Designing a minibinder for a Ferrovibrio transcriptional regulator

The target was a winged helix-turn-helix transcriptional regulator from Ferrovibrio.

Target sequence: MKGKPQALSPPAQDFALPPPMPDGTEFCLCFQLRAAARRASALYAERLSPIGLGLPQYSLVGMAWACEKRNGRPPSITELAAALDLDRTTLSRNLKPMIAAGLVEVAPSGHGRAKLVRATREGRAAYRAGVELWRAAQDEAHVALGGQFDGLMQALETTIAGLPAAAGKTIANDL

Starting binder sequence: MKLSSFSYEERKEMYDAFVEWLESDDSGEESFLRFLSKLMPDVYEAFIKDGFSFFVRFIRFLFR

Backbone model:
Amino acid sequence: MKGKPQALSPPAQDFALPPPMPDGTEFCLCFQLRAAARRASALYAERLSPIGLGLPQYSLVGMAWACEKRNGRPPSITELAAALDLDRTTLSRNLKPMIAAGLVEVAPSGHGRAKLVRATREGRAAYRAGVELWRAAQDEAHVALGGQFDGLMQALETTIAGLPAAAGKTIANDL
Amino acid sequence: MKLSSFSYEERKEMYDAFVEWLESDDSGEESFLRFLSKLMPDVYEAFIKDGFSFFVRFIRFLFR
């Protein structure tokens, strides 16, 4: 006569939270990606702290400057949101403190309803000051991942290309 | 097209060249084309085809 498996009660020990780092038993892609993103965000935020910009603001100044340098005019709000792959709410959230700090400015285009975003002299100086800091964060991440760095970047590209895109959003009249 | 094939060290060198371009006296589309032509012919051909769309993807590749 074969015994039946007994009903399991939740063990008290299993209710304890797992350690801060994944232990290799987690299956959920979303939890793994979110944990990795938090760790990466913390690294870059710490390294960039001397210039007072988070990574999103640092990327914003760089993109606005590069667009103007290439095109001969600053990008519109719509162009910058598209270039940064950001929705309206996120772009506005990043722009407001940078405008207040004098790192970017927003001005009419002259002949339309479009607003243009320009990296100011102070914004360009802040971007330049962050180059070595951003480099240090990249180097630290590369060392930490070692031989896995390129493989991870490739897997992330595959993930982004293969999973459904977030609902697209365009900056309308946020300012 | 094969931006993902560049090694970490190649990306660092491209980023350094990008920063030099940002600070140079050159501006406009021709300035960007000269910058690209120093990197690789494949990047130049992609720019000719897709223009601003490629530019955005390339800048994202460098620091995003």
């Amino acid at each position: 006569m074969k015994g039946k498996p007994q009903a399991l009660s939740p063990p008290a020990q299993d209710f304890a939270l797992p350690p801060p780092m994944p232990d290799g038993t987690e299956f959920c892609l979303c939890f793994q990606l979110r944990a990795a993103a938090r760790r990466a965000s913390a690294l870059y935020a710490e390294r960039l702290s001397p210039i007072g910009l988070g990574l999103p603001q640092y990327s914003l100044v760089g993109m606005a400057w590069a667009c103007e340098k290439r095109n001969g005019r600053p990008p519109s709000i719509t162009e910058l949101a598209a270039a940064l792959d950001l929705d309206r709410t996120t772009l506005s959230r990043n722009l407001k403190p940078m405008i207040a700090a004098g790192l970017v400015e927003v001005a009419p285009s002259g002949h339309g309803r479009a607003k243009l975003v320009r990296a100011t002299r102070e914004g360009r100086a802040a971007y330049r000051a962050g180059v070595e800091l951003w480099r240090a964060a990249q180097d630290e991440a590369h060392v930490a991942l070692g031989g896995q760095f390129d493989g991870l970047m490739q897997a992330l590209e595959t993930t982004i290309a293969g999973l459904p895109a977030a609902a697209g959003k365009t900056i309308a009249n946020d300012l | 097209m094969k931006l993902s094939s560049f090694s970490y060290e190649e990306r660092k060198e491209m980023y350094d060249a990008f920063v030099e371009w940002l600070e140079s006296d050159d501006s406009g589309e021709e300035s960007f084309l000269r910058f690209l032509s120093k990197l690789m012919p494949d990047v130049y051909e992609a720019f000719i085809k897709d223009g601003f769309s490629f530019f955005v993807r390339f800048i994202r590749f460098l620091f995003r």

All structures and binding effects described here were predicted by computation rather than measured in a laboratory.

The first candidate combined the binder substitutions R11K, D16E and V56Q, and its modelled interaction was weaker than that of the starting design. The conservative changes in helix 1 preserved their contacts, including a salt bridge from position 16 to target R135. In helix 4, V56 had rested against target A83, whereas glutamine only grazed A82. Losing that nonpolar contact may have mattered, though the substitutions were not tested separately.

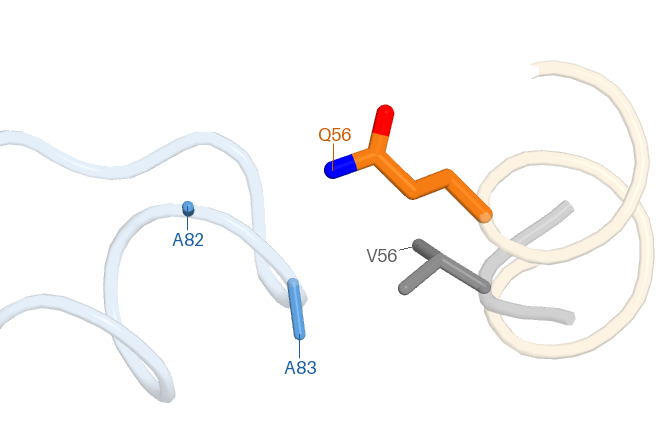
V56Q near target A82 and A83, with the old side chain in gray, the new one in orange and target residues in blue. Only one of the repeated predictions is pictured each time, with dashes for its possible hydrogen bonds; some don't hold up in repeat predictions, and the text doesn't count them.

R60W, in helix 4 of the starting design, was predicted to diminish binding. Arginine had hydrogen-bonded to the backbone of target A82 and A83. Tryptophan kept the A83 bond and lay against M63, A83 and L84, but binder R64 lost its bond to the L84 backbone. The added nonpolar surface apparently did not repay the lost contacts.

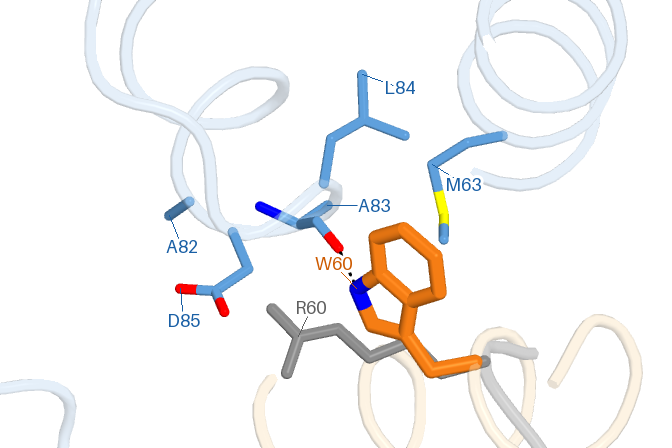
R60W with target M63, A82, A83 and L84.

With F63Q, also in helix 4, the modelled interaction got stronger. Phenylalanine had leaned on target S59 and W134, while glutamine hydrogen-bonded to S59 and Y127. An amide can both donate and accept hydrogen bonds, which probably suited these polar partners better than a plain ring did. This candidate became the best design so far.

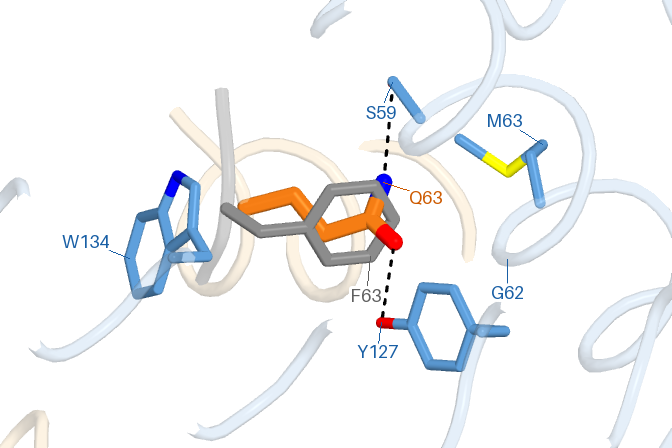
F63Q among target S59, Y127 and W134.

Adding F52Y left predicted binding about the same. This helix 4 ring had touched target C67 and R70, and as tyrosine it retained the R70 contact. The extra hydroxyl found no hydrogen-bond partner on the target, and the candidate was set aside.

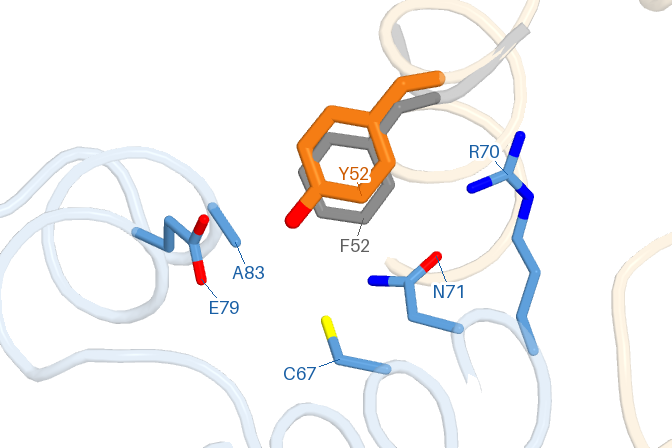
F52Y near target C67, R70 and N71.

Together, D26E, E29R and I59L weakened the modelled interaction. Binder position 26 kept its backbone bond to target K69, and position 59 still met target M63 and A66. In helix 2, however, E29R replaced a salt bridge to target R70 with neighboring positive charges, making repulsion a plausible cause.

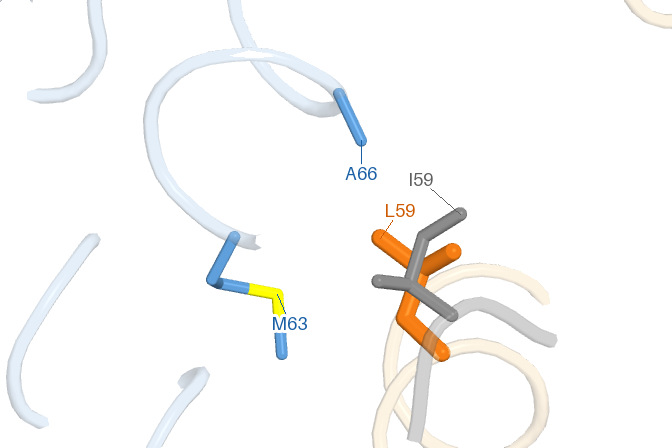
I59L beside target M63 and A66.

A candidate carrying K2M, E23L and F52Y was predicted to boost binding. In helix 1, L23 gave up a salt bridge to target R128 but stayed against W65 and R128, whose ring and long carbon chain can accommodate leucine. Binder M2 brushed target E157, Y52 lay against target C67 and R70, and binder S4 and Y8 gained hydrogen bonds to target E157 and D150, respectively. No single substitution could be credited, and all three were carried forward.

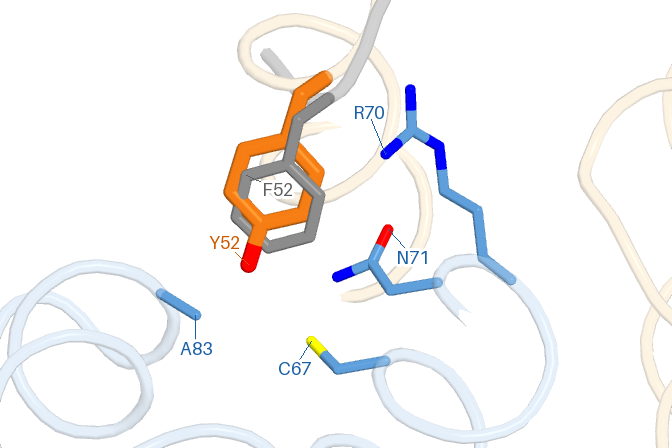
F52Y with target C67, R70, N71 and A83.

F55V made the modelled interaction much weaker. From helix 4, phenylalanine had spanned target A66, C67 and R70, but valine scarcely reached R70, and binder Y52 lost its own R70 contact. The short, branched side chain was probably too small to cover this patch.

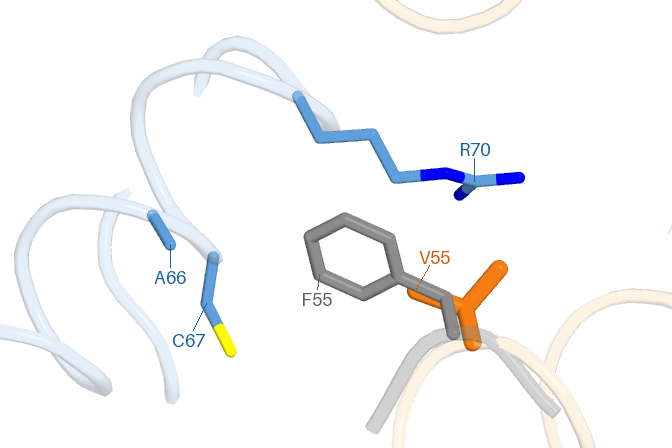
F55V opposite target A66, C67 and R70.

D26P, in the loop after helix 1, was predicted to diminish binding. The backbone of D26 had hydrogen-bonded to target K69, which proline only skimmed. Proline restricts backbone geometry and may have kept the loop from making that bond.

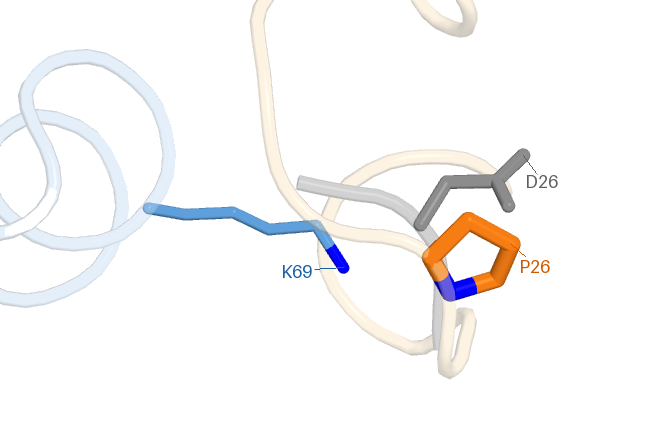
D26P next to target K69.

The modelled interaction grew stronger with E29Y and R64Q. Y29 stayed against target R70 and replaced the salt bridge with a hydrogen bond; aromatic rings generally pair well with arginine's flat, charged end. At the binder's C-terminus, Q64 settled against target S59 instead of bonding to the L84 backbone, while binder R60 gained a salt bridge to target D85. Either substitution could have been responsible, and both entered the best design so far.

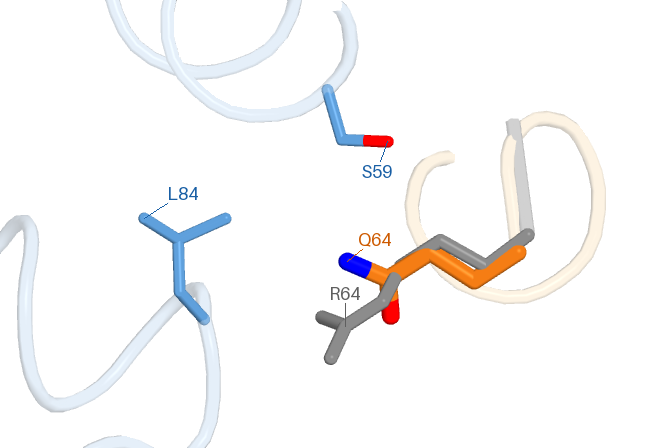
R64Q with target S59 and L84.

W21Y, in helix 1, made no clear difference to predicted binding. Tryptophan had covered target A66, K69 and R70. Tyrosine covered less, but kept the backbone bond to K69 and added a bond to the R70 backbone. Gains and losses may have balanced, and W21 stayed.

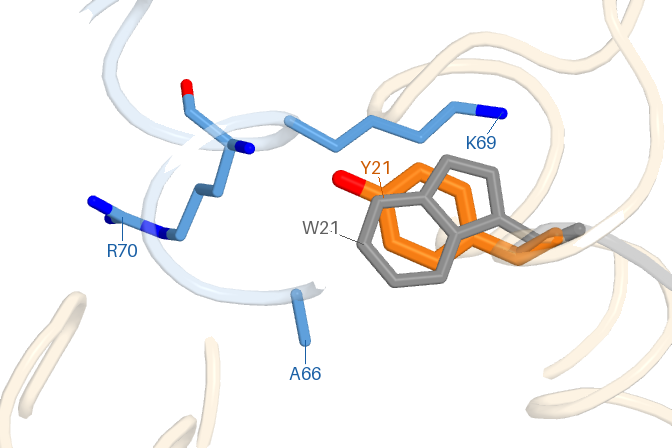
W21Y beside target A66, K69 and R70.

F55K was predicted to diminish binding sharply. The candidate could not be placed reliably on the target, so its contacts were unknown. Lysine removed the ring that had covered target A66, C67 and R70 and would have brought positive charge near R70, either of which could have been costly.

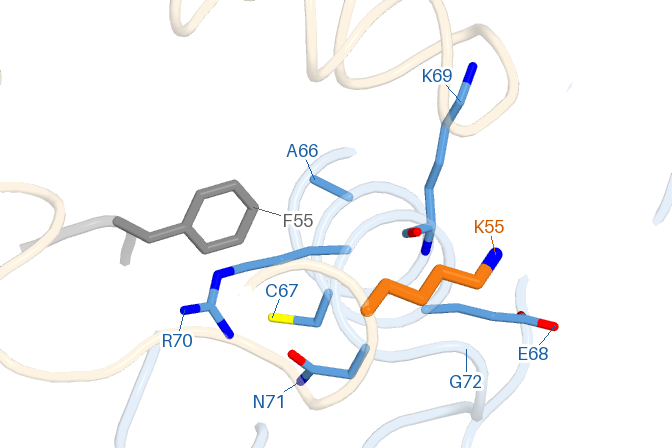
F55K overlaid on the earlier design's pose, near target A66, C67 and R70.

With Y52E, the modelled interaction got weaker. Tyrosine had lain across target C67, R70 and N71. Glutamate touched R70 and hydrogen-bonded to N71, but lost C67 and formed no salt bridge. Broad ring contact seemed more useful here than a charge opposite to the arginine's.

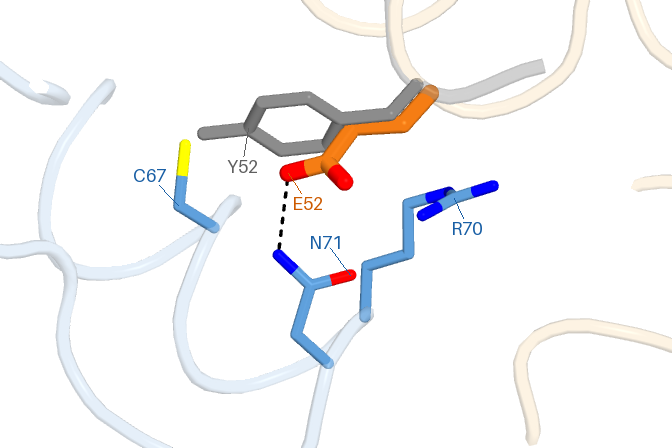
Y52E facing target C67, R70 and N71.

Pairing S27N with Q63P greatly weakened the modelled interaction. Binder loop position 27 remained at the fringe of target K69, but P63 lost glutamine's hydrogen bonds to target Y127 and the S59 backbone and made no lasting contact of its own. Proline also tends to disrupt helices, which made it the likelier cause.

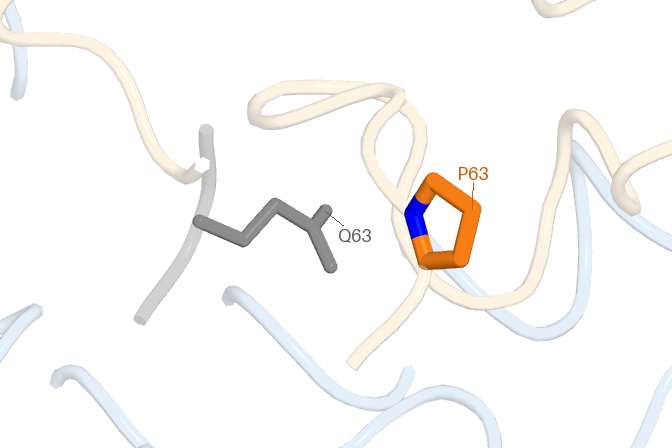
Q63P, with the old binder overlaid on the new pose and no target residue close enough to draw.

The combination of Y8H, Y52E and F55L was predicted to diminish binding greatly. In helix 1, H8 preserved tyrosine's contacts with target D139, H142, F149 and D150. Binder E52, however, lost steady contact with the target, and L55 held only R70, leaving target A66 and C67. Removing both neighboring rings from helix 4 probably undermined this patch, although a cost from H8 could not be excluded.

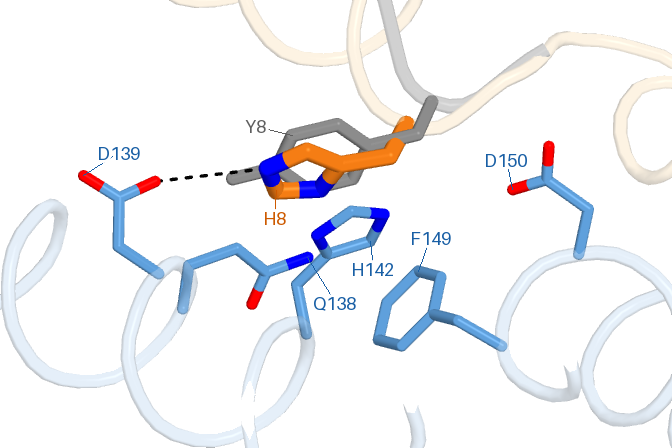
Y8H among target Q138, D139, H142, F149 and D150.

Predicted binding was essentially unchanged by V19I. The larger helix 1 side chain reached target Y127 as well as V131, but binder Y15 lost its hydrogen bond to target Y58. These changes may have offset each other, and valine was retained.

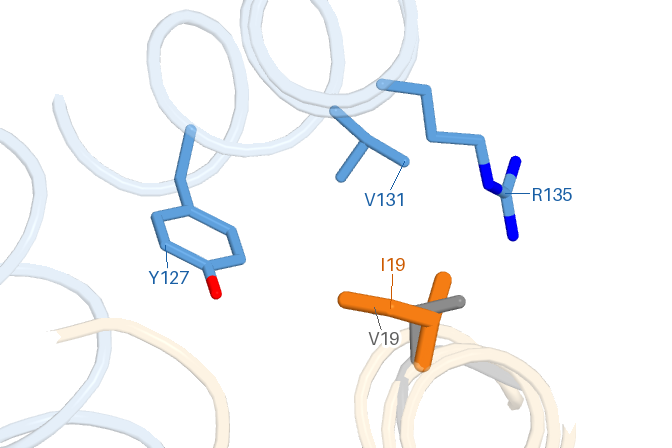
V19I near target Y127, V131 and R135.

R11K, L23K and Y52F together left the modelled interaction far weaker. Binder position 11 lost only a marginal contact with target M153, and F52 kept tyrosine's partners. K23 lost contact with target W65 and the backbone bond to R128, while nearby binder W21 and L22 lost their backbone bonds to target K69. A lysine beside the positive R128 may have unsettled this end of helix 1, but it was not tested alone.

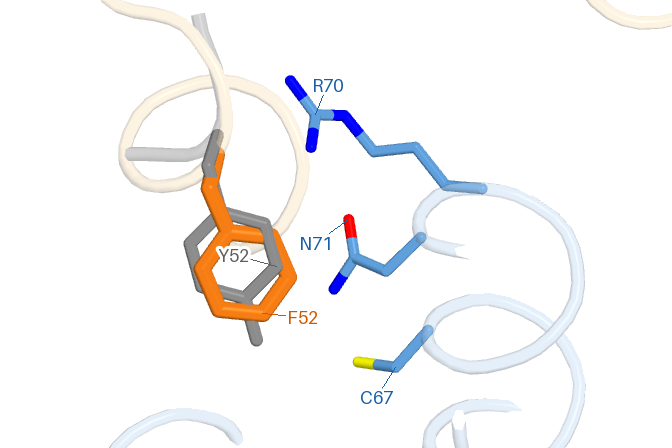
Y52F beside target C67, R70 and N71.

A candidate with S4G and Y52E was predicted to diminish binding severely. In the binder's N-terminal loop, G4 made a backbone bond to target E157 in place of serine's close contact, and E52 only grazed target R70 and N71. Y52E alone had cost less on the same design, suggesting that glycine added to the damage, perhaps by loosening the loop.

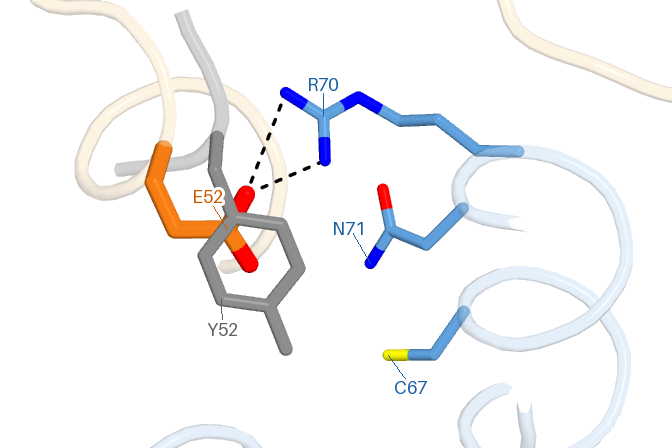
Y52E with target C67, R70 and N71.

G28T strengthened the modelled interaction and was carried forward. Neither glycine nor threonine at this loop position made steady contact with the target, so direct contacts did not explain the gain. Neighboring binder S27 acquired a hydrogen bond to target K69, possibly because the less flexible threonine favored a suitable loop shape.

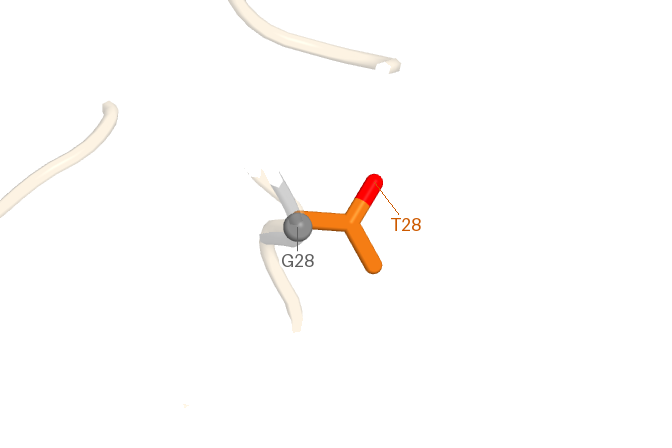
G28T, with no target residue near enough to be shown.

With L22M, V56Y and Q63L, the modelled interaction became much weaker. In helix 1, M22 still met target W65, A66 and Y127 but lost the backbone bond to K69. Binder Y56 reached target C67 as well as A83, while Y52 lost C67, hinting at crowding. L63 exchanged hydrogen bonds to target S59 and Y127 for contact with G62 and M63. Any of these changes could have contributed.

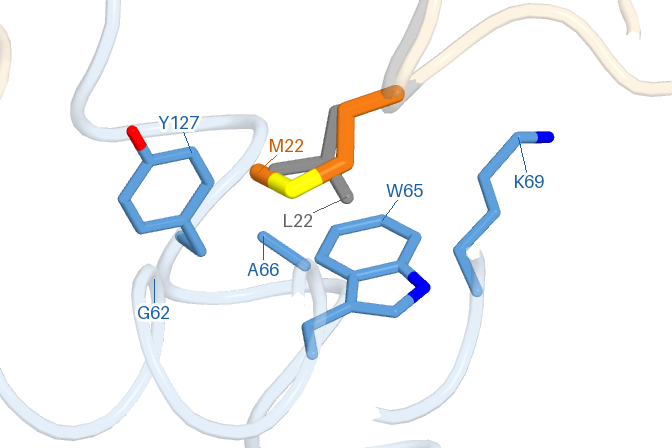
L22M among target W65, A66, K69 and Y127.

The best design overall carried K2M, E23L, G28T, E29Y, F52Y, F63Q and R64Q. It was predicted to bind far better than the starting design, and its interface was modelled with confidence.

Final binder sequence: MMLSSFSYEERKEMYDAFVEWLLSDDSTYESFLRFLSKLMPDVYEAFIKDGYSFFVRFIRFLQQ

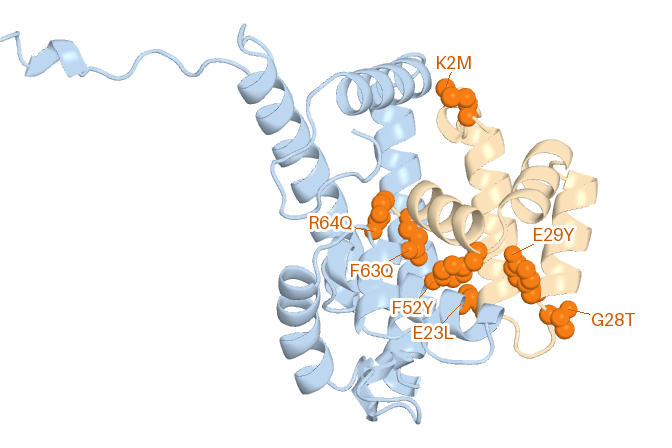
The final complex, with the target in pale blue, the binder in pale orange and side chains that differ from the start as orange spheres.

The predictions favored aromatic side chains around target A66, C67 and R70: phenylalanine at binder position 55, tyrosine or phenylalanine at 52, and tryptophan or tyrosine at 21. They also favored glutamine at 63, hydrogen-bonding to target S59 and Y127, and threonine over glycine at 28. Leucine at 23 and tyrosine at 29 were favored only as parts of combinations. Helix 1 carried much of the remaining modelled interface, with Y8 against target H142 and F149, Y15 and V19 against target V131, L22 against target W65, and K12 and D16 forming salt bridges to target D139 and R135, respectively.

The predictions argued against valine or lysine at binder position 55, glutamate at 52, tryptophan at 60 and proline at 26. Less certainly, because the evidence came from combined substitutions, they disfavored proline or leucine at 63, and positive side chains at 23 and 29, where the binder faced the target's arginines.